# Mutating a nanobody against a bacterial cofactor biosynthesis protein

The starting design was a 119-residue nanobody set against a largely helical surface of a bacterial dinitrogenase iron-molybdenum cofactor biosynthesis domain-containing protein. Every structure and binding outcome described here was predicted by computation, not measured.

Target sequence: MTLHKIAIPILGEEIVPRFDLTTEVIILTTVNDSDIQDKKIIVLPRSSSDELCHTLLAQDINTLICGAIEDEYYEFLKWKKIKVFDGVSGAWASAFKRWQTQTLNPGDILFTRMVEGNFI

Starting design: EVQLVESGGGVVQPGGSLRLSCAASGSRRRILQWYWYRQAAGIERELIATIDLVRITKYVDSVKGRFTISRDNSENTMYLQMNSLRAEDTGLYYCAAIQSGRSDSPIYWGQGTLVTVSS

Predicted structure:
């Protein structure tokens, strides 16, 4: 049995566009890299890259799915052996599903916008 | 290449205090992790404190509660505040660092600053 912890900075149902503006993080604990064993939301005492990184390390996070992140924090998290999918936008649940199926890529745009009366 | 220069060593009486500094130059990249080591005569170099980019700290038990490591990212500088100094704290104090943006994560070393605690 292998536990894998995924963190996603969120604002409501969506991924926070900027890592440094995060106030809430959803943490998903998965078994065998697929099945959800646990889900929780942590509220940060303040929005900052330092505070978010501190939370990620304290929670033993394996994978981060986030929006835009400053290069120095990206390199720090990689140095700490955290897998980072950065530049991801849209619904956090959609990003998580793509991670589960191994189809998530950095920079993915995962929300639907009404354009001239069509959905995509 | 980053270059590290320690300062602030000197002679102090037992119970006294010193503040060591380590300045990084030669690169704009921030330090991912800073280290303080010390070496007493006849003893191998000992890691005593670390601080990472997000200011998570670690200390060996022998200095815990007496020494405080800190960093100033805007000046690319690390500090060691040493309080309640004892004779056994005498030694050569080295800073070391790992720099961002390097996949091999090499450790850079300063040349050391001497701390002498004597009555």
């Amino acid at each position: 049995m292998t536990l894998h912890k995924i963190a996603i900075p969120i604002l409501g149902e969506e991924i926070v566009p900027r890592f440094d503006l995060t106030t809430e993080v959803i943490i998903l604990t998965t078994v065998n890299d697929s099945d959800i064993q646990d889900k929780k939301i942590i509220v940060l005492p303040r929005s900052s890259s330092d505070e978010l990184c501190h939370t990620l390390l304290a929670q033993d996070i394996n994978t981060l799915i986030c929006g835009a992140i400053e290069d120095e924090y990206y390199e720090f998290l990689k140095w700490k052996k955290i897998k980072v999918f950065d530049g991801v936008s849209g619904a956090w649940a959609s990003a998580f599903k793509r991670w589960q199926t191994q189809t998530l890529n950095p920079g993915d745009i995962l929300f639907t916008r009404m354009v001239e009366g069509n959905f995509i | 290449e980053v270059q590290l220069v320690e300062s602030g060593g000197g002679v102090v009486q037992p119970g006294g205090s010193l503040r060591l500094s380590c300045a990084a130059s030669g690169s704009r990249r921030r330090i991912l992790q800073w280290y303080w080591y010390r070496q007493a005569a006849g003893i191998e170099r000992e890691l005593i404190a670390t601080i990472d980019l997000v200011r998570i700290t670690k200390y060996v038990d022998s200095v815990k509660g007496r020494f405080t490591i800190s960093r100033d990212n805007s000046e690319n500088t690390m500090y060691l505040q040493m309080n309640s100094l004892r004779a056994e704290d005498t030694g050569l104090y080295y800073c070391a660092a790992i720099q961002s943006g390097r996949s091999d994560s090499p450790i850079y070393w300063g040349q050391g600053t001497l701390v002498t605690v004597s009555s």

Residues are numbered sequentially along each chain, not by an antibody scheme. In the binder's CDR1, Arg30 formed a salt bridge with target Glu72, Leu32 lay against target Phe76 and Trp79, and Gln33 touched the same tryptophan, as did Ile98 of CDR3. In CDR2, Asp52, Leu53 and Val54 gathered around target Phe76, while Ile56 reached target Leu57. Binder Asp52 and Arg55 formed salt bridges with target Lys80 and Asp50, respectively.

## R30N, I56T and S100G

The first variant combined R30N, I56T and S100G. Binder Arg30 had paired with target Glu72 and Ile56 had rested on target Leu57, while Ser100 had no stable contact. Modeling suggested that, upon these mutations, the binder gained affinity, and the variant became the incumbent, the design to beat.

Binder Asn30 hydrogen-bonded to target Glu72, Thr56 grazed target His54, and Gly100 brushed target Glu75 and Trp79. The gain could not be assigned to any one mutation.

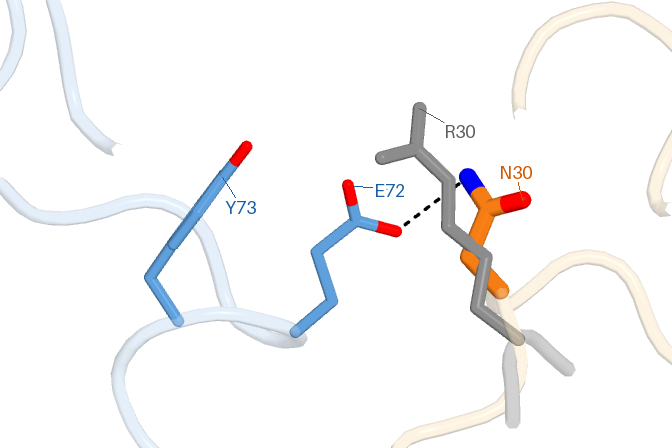
R30N beside target Glu72 and Tyr73, with the old side chain gray, the new one orange and target residues blue. These views use one predicted model apiece and draw its polar contacts as dashes; the text follows the consensus of the predictions, so the two can differ.

## G101N

G101N added a side chain to binder Gly101, whose backbone hydrogen-bonded to target Glu75. Relative to the incumbent, the mutation was predicted to disfavor complex formation, and it was dropped.

The asparagine only skimmed target Glu75 and the backbone bond was absent, although that loss alone need not explain the result.

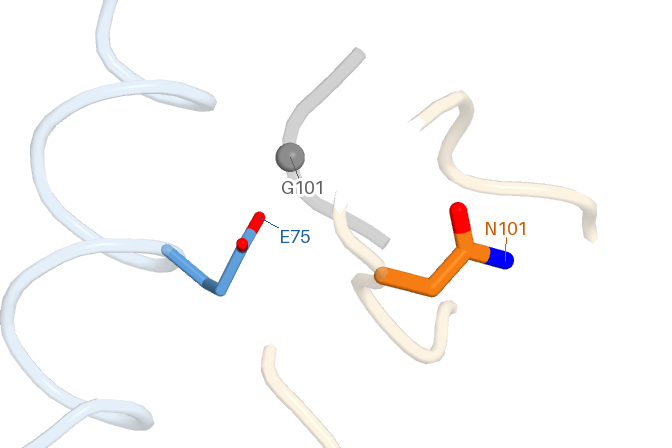
G101N near target Glu75, with the old binder laid onto the new pose.

## V54F

V54F enlarged binder Val54, which nestled among target Asp50, Cys53, His54 and Phe76 and made a backbone hydrogen bond to that histidine. Carrying V54F, the binder formed a far weaker predicted interaction than the incumbent, so valine stayed.

No reliable binding arrangement emerged. The rigid phenyl ring was probably too bulky for the space that valine occupied.

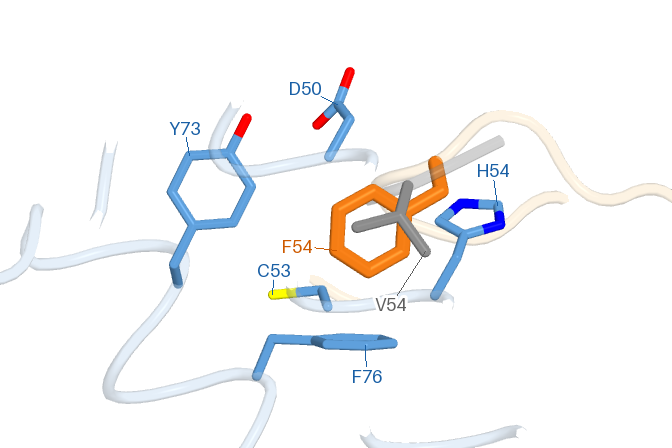
V54F with target Asp50, Cys53, His54, Tyr73 and Phe76.

## R29S, L32F and G100L

This variant combined R29S, L32F and G100L. In the incumbent, Arg29 formed a salt bridge with target Asp71 and lay along target Glu72 and Glu75. Binder Leu32 contacted target Glu75, Phe76 and Trp79, while Gly100 made only glancing contacts. With these swaps, the design ended up a much weaker predicted binder and was discarded.

Binder Ser29 had no stable partner, Phe32 kept the leucine's neighbors, and Leu100 met target Glu72 and Glu75. The backbone bonds from binder Val54 and Gly101 vanished. Lost charge pairing and crowding by larger side chains were both plausible causes.

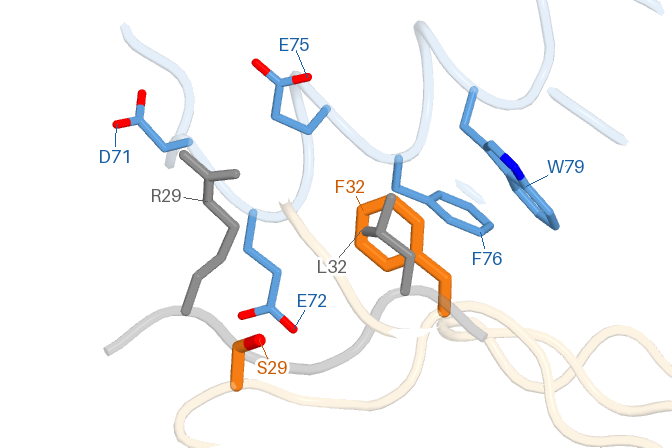
L32F and R29S with target Asp71, Glu72, Glu75, Phe76 and Trp79.

## R29N and L32Y

R29N and L32Y again replaced the arginine paired with target Asp71 and the leucine lying on target Phe76 and Trp79. Modeling suggested that the binder lost much of its affinity, and neither mutation was kept.

Binder Tyr32 added a hydrogen bond to the backbone of target Phe76, but Asn29 made no lasting contact and Gly101 lost its backbone bond. Like the preceding variant, this one removed a positive charge from an acidic patch while introducing a ring, so the two effects could not be separated.

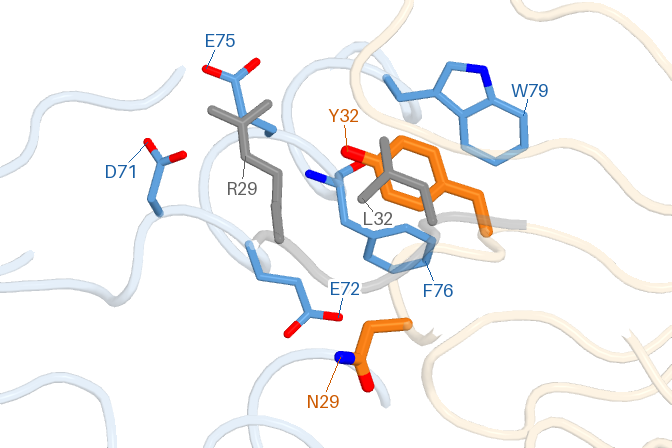
L32Y and R29N with target Asp71, Glu72, Glu75, Phe76 and Trp79.

## Q33R

Q33R placed a charge at binder Gln33, which leaned on target Trp79. In the model, the mutation seemed to leave complex formation essentially unaffected, and the incumbent stood.

The arginine still lay against the tryptophan, although it approached the like charge of target Lys80, and binder Gly101 lost its backbone bond. The methylene groups of either side chain could presumably supply the packing.

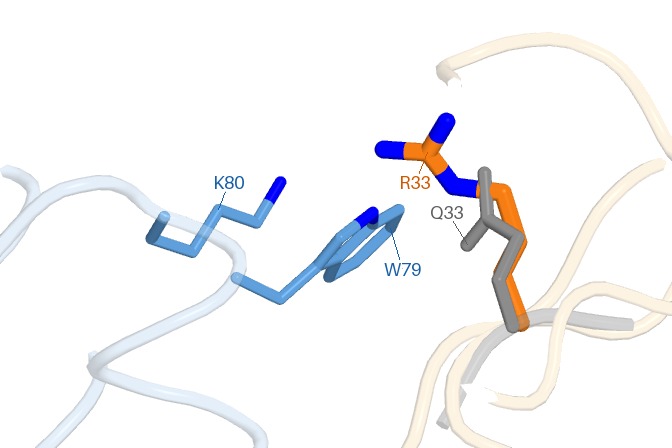
Q33R beside target Trp79 and Lys80.

## I107E

I107E changed binder Ile107, a CDR3 residue with no stable target contact. Carrying it, the binder formed a stronger predicted interaction than the incumbent and took its place.

The glutamate did not engage the target either. Elsewhere, binder Ser103 gained a backbone hydrogen bond to target Trp79, while binder Gly101 lost its bond to target Glu75. The loop may have settled differently, but no direct contact explained the gain.

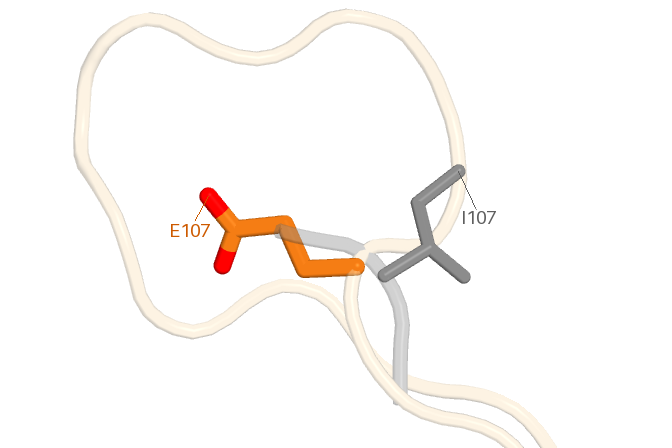
I107E, with no target residue close enough to be drawn.

## L32D, T56E and G101K

L32D, T56E and G101K introduced three charges. Binder Leu32 had covered target Glu75, Phe76 and Trp79, Thr56 had grazed target His54, and Gly101 had brushed target Glu75 and Trp79. With these swaps, the design ended up a far weaker predicted binder and was set aside.

Binder Glu56 hydrogen-bonded to target His54 and Lys101 skimmed target Trp79, but Arg29 lost its salt bridge. Binder Asp32 sat against the target's two aromatic rings. Shielding a carboxylate from water there, near an acidic patch, was probably costly, though it was not tested alone.

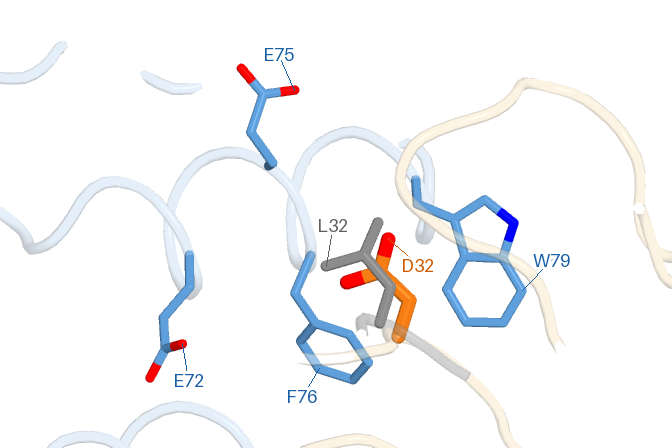
L32D with target Glu72, Glu75, Phe76 and Trp79.

## L32I, G100Y and G101P

L32I, G100Y and G101P altered the same leucine and two binder glycines: Gly100, now without a stable contact, and Gly101, lightly touching target Glu75 and Trp79. Modeling suggested that the binder lost affinity, so the incumbent remained.

Binder Ile32 kept the leucine's partners, Tyr100 found none, and Pro101 rested on target Trp79. Binder Asp104 gained a hydrogen bond to that tryptophan, but Asn30 and Ser103 lost their backbone bonds to the target. Isoleucine's different branching or a stiffer CDR3 might have been responsible.

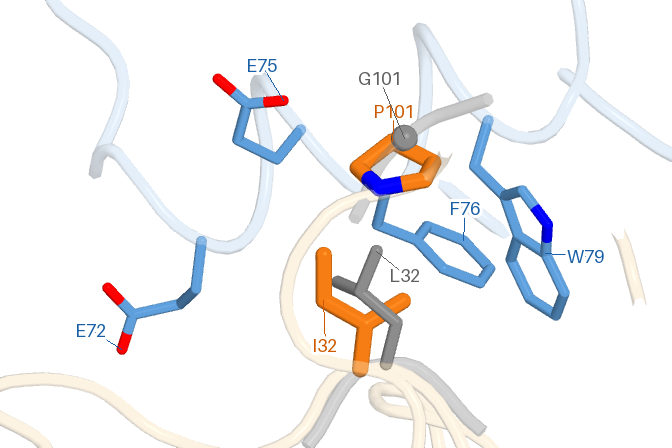
L32I and G101P with target Glu72, Glu75, Phe76 and Trp79.

## N30H and D52A

N30H and D52A replaced binder Asn30, which hydrogen-bonded to target Glu72 through both side chain and backbone, and binder Asp52, which touched target Phe76. Relative to the incumbent, the pair was predicted to strongly disfavor complex formation and was rejected.

Both new residues kept their neighbors, but the hydrogen bonds disappeared, and binder Arg29 let go of target Asp71 and Glu72. This suggested a loosened CDR1, without excluding a cost from removing the aspartate.

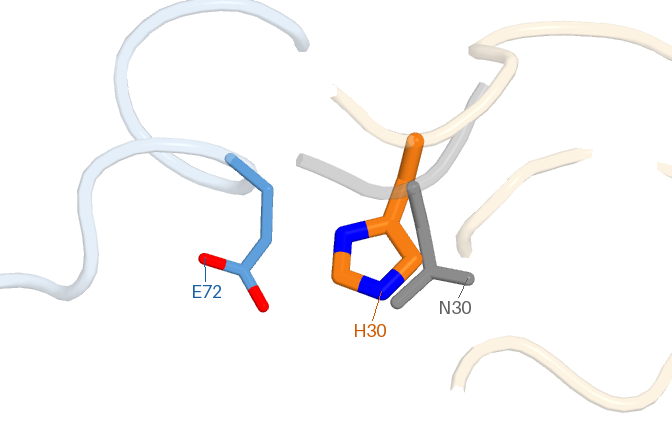
N30H beside target Glu72.

## G101R

G101R put a long, charged side chain on binder Gly101, which only brushed target Glu75 and Trp79. The predicted interaction roughly matched that of the incumbent, and the mutation was not adopted.

The arginine found no stable partner, though neighboring binder Arg102 gained a backbone hydrogen bond to target Trp79. The position could apparently accommodate a large residue, but size and charge alone brought no benefit.

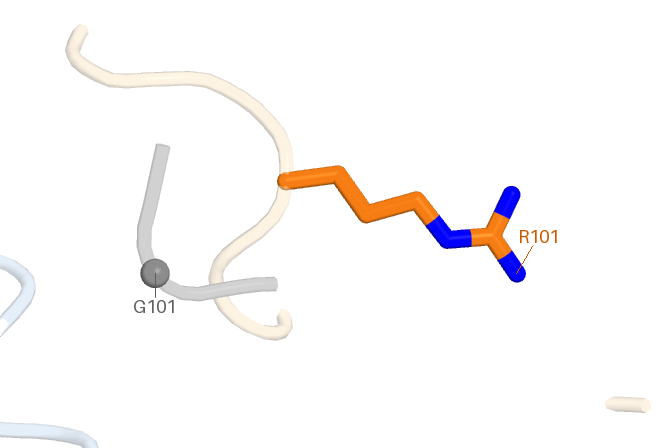
G101R, with the old binder laid onto the new pose and no target residue near enough to draw.

## L32V and V54N

L32V shortened the binder leucine on target Glu75, Phe76 and Trp79, and V54N replaced the valine among target Asp50, Cys53, His54 and Phe76. With both swapped in, the design ended up a much weaker predicted binder, and neither was retained.

Binder Val32 kept the same partners, whereas Asn54 lost contact with target Asp50 and the backbone bond to target His54. A polar amide probably suited this partly nonpolar pocket poorly, although the shortened leucine may also have contributed.

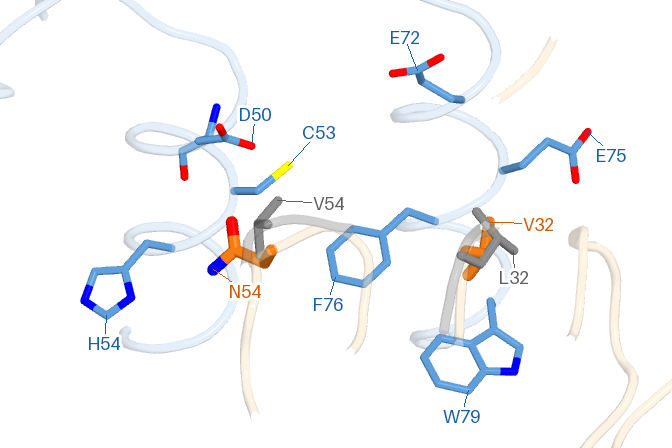
V54N and L32V with target Asp50, Cys53, His54, Glu75, Phe76 and Trp79 among the surrounding residues.

## V54I and G101Y

V54I added one carbon to the binder valine in that pocket, and G101Y replaced the glycine skimming target Glu75 and Trp79. Modeling suggested that the binder gained affinity, and this variant became the incumbent.

Binder Ile54 preserved the valine's contacts and also reached target Tyr73. Binder Tyr101 lay against target Glu75, Lys78 and Trp79, with a backbone hydrogen bond to the glutamate. Fuller packing at either site could have produced the gain.

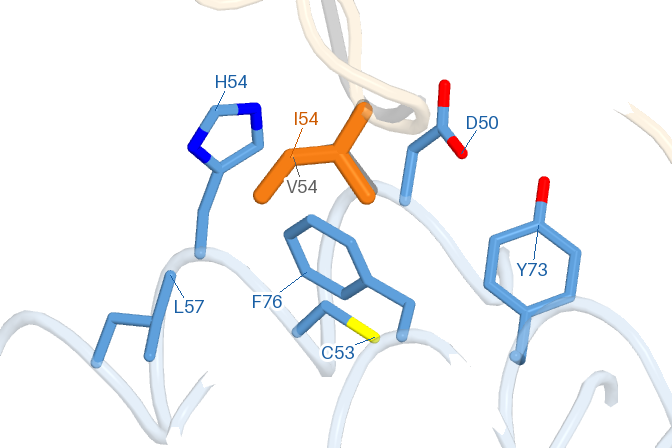
V54I with target Asp50, Cys53, His54, Leu57, Tyr73 and Phe76.

## S105T

S105T added a methyl group to binder Ser105, which had no lasting target contact. Relative to the incumbent, it seemed to leave predicted complex formation about the same, and serine stayed.

The threonine also remained out of contact, which probably explained its lack of effect.

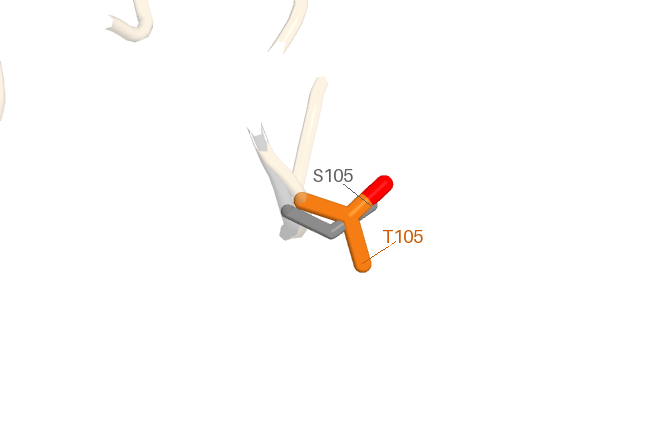
S105T, with no target residue within drawing range.

## R29K and D104Q

R29K and D104Q changed binder Arg29, which bridged to target Asp71 and lay along target Glu72 and Glu75, and binder Asp104, which had no stable partner. Carrying both, the binder formed a predicted interaction comparable to that of the incumbent, which was retained.

Binder Lys29 kept the salt bridge without the additional packing, and Gln104 grazed target Trp79 and Lys81. Positive charge therefore seemed to matter more than arginine's particular shape.

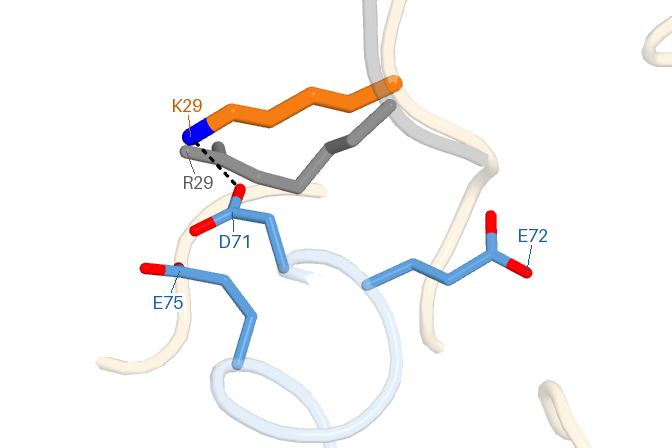
R29K with target Asp71, Glu72 and Glu75.

## I54Y

I54Y replaced binder Ile54, seated among target Asp50, Cys53, His54, Tyr73 and Phe76. With tyrosine swapped in, the design ended up a far weaker predicted binder, so isoleucine stayed.

The tyrosine kept most of those contacts, but the nanobody shifted. Despite new hydrogen bonds from binder Gln33 and Thr56, Arg29 lost its hold on the target's acidic patch. Together with V54F, this suggested that the pocket could not take an aromatic ring without disturbing the wider interface.

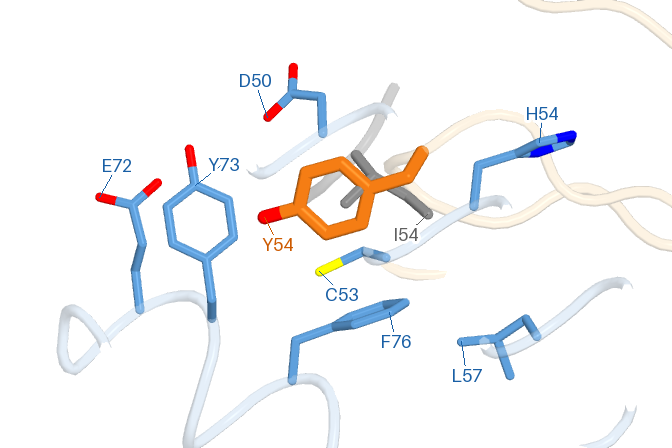
I54Y with nearby target residues, including Asp50, Cys53, His54, Tyr73 and Phe76.

## R55G, I98T and P106T

This variant combined R55G, I98T and P106T. Binder Arg55 had paired with target Asp50, Ile98 had touched target Trp79, and Pro106 had no stable contact. Relative to the incumbent, the mutations were predicted to disfavor complex formation and were dropped.

Binder Gly55 lost the salt bridge, Thr98 still met the tryptophan, and Thr106 remained unengaged. Hydrogen bonds also rearranged in CDR1 and CDR3. The missing charge pair was a plausible cause, but it was not isolated.

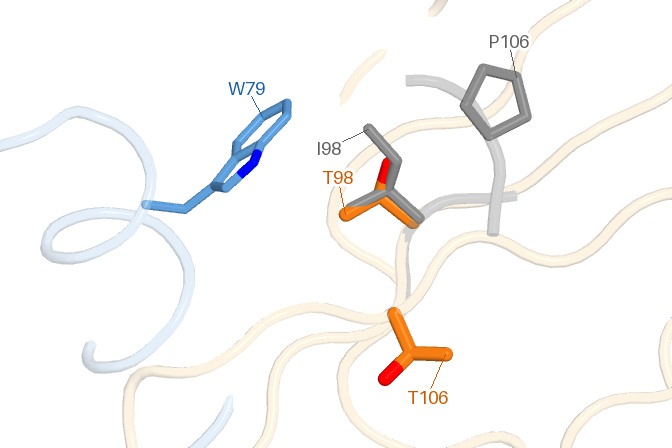
I98T and P106T with target Trp79.

## T56V

T56V exchanged a hydroxyl for a methyl group at binder Thr56, which lightly touched target His54. Modeling suggested that the binder retained about the same affinity, and the incumbent stood.

Valine made the same glancing contact, so the hydroxyl probably contributed little.

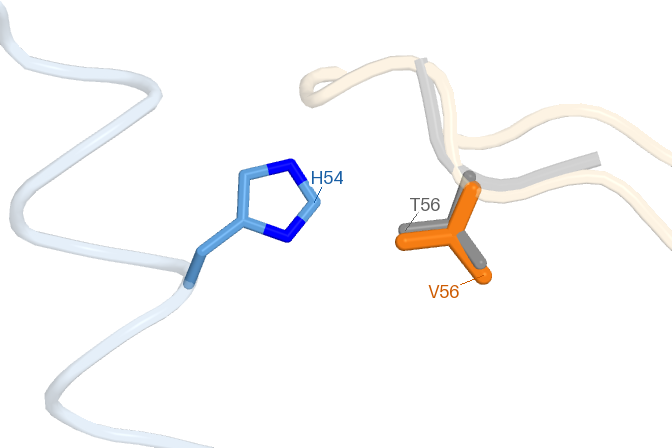
T56V beside target His54.

## The final design and what the predictions favor

The best design was the variant that introduced V54I and G101Y, which also carried R30N, I56T, S100G and I107E. It was predicted to bind far better than the starting design, with a confidently modeled interface.

Final design: EVQLVESGGGVVQPGGSLRLSCAASGSRRNILQWYWYRQAAGIERELIATIDLIRTTKYVDSVKGRFTISRDNSENTMYLQMNSLRAEDTGLYYCAAIQGYRSDSPEYWGQGTLVTVSS

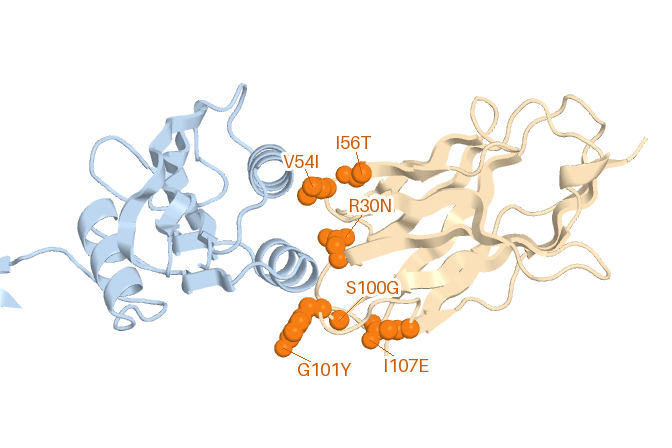
The final complex, with the target pale blue, the binder pale orange and the side chains that differ from the start shown as orange spheres.

The predictions favored a binder that covered the target's aromatic Tyr73, Phe76 and Trp79 with medium-sized aliphatic side chains, supplied by binder Leu32, Leu53, Ile54 and Ile98. Binder Gln33 and Asp52 bordered this core, Tyr101 extended it toward target Lys78, and the backbone of Ser103 bonded to target Trp79.

Around the core, the favored designs complemented the target's acids. They had a positive residue at binder position 29 for target Asp71, a hydrogen-bonding asparagine at position 30 for target Glu72, and arginine at position 55 for target Asp50. Binder positions 33, 56 and 105 tolerated the single mutations tried, and glutamate at 107 helped without a direct contact.

The clearest thing to avoid was an aromatic ring at binder position 54, and asparagine at 101 was also disfavored on its own. With less certainty, because the mutations came in groups, the predictions argued against a polar residue at binder position 54, any of the tested replacements for Leu32, changing Asn30 and Asp52 together, and removing the positive charge at position 29 or 55.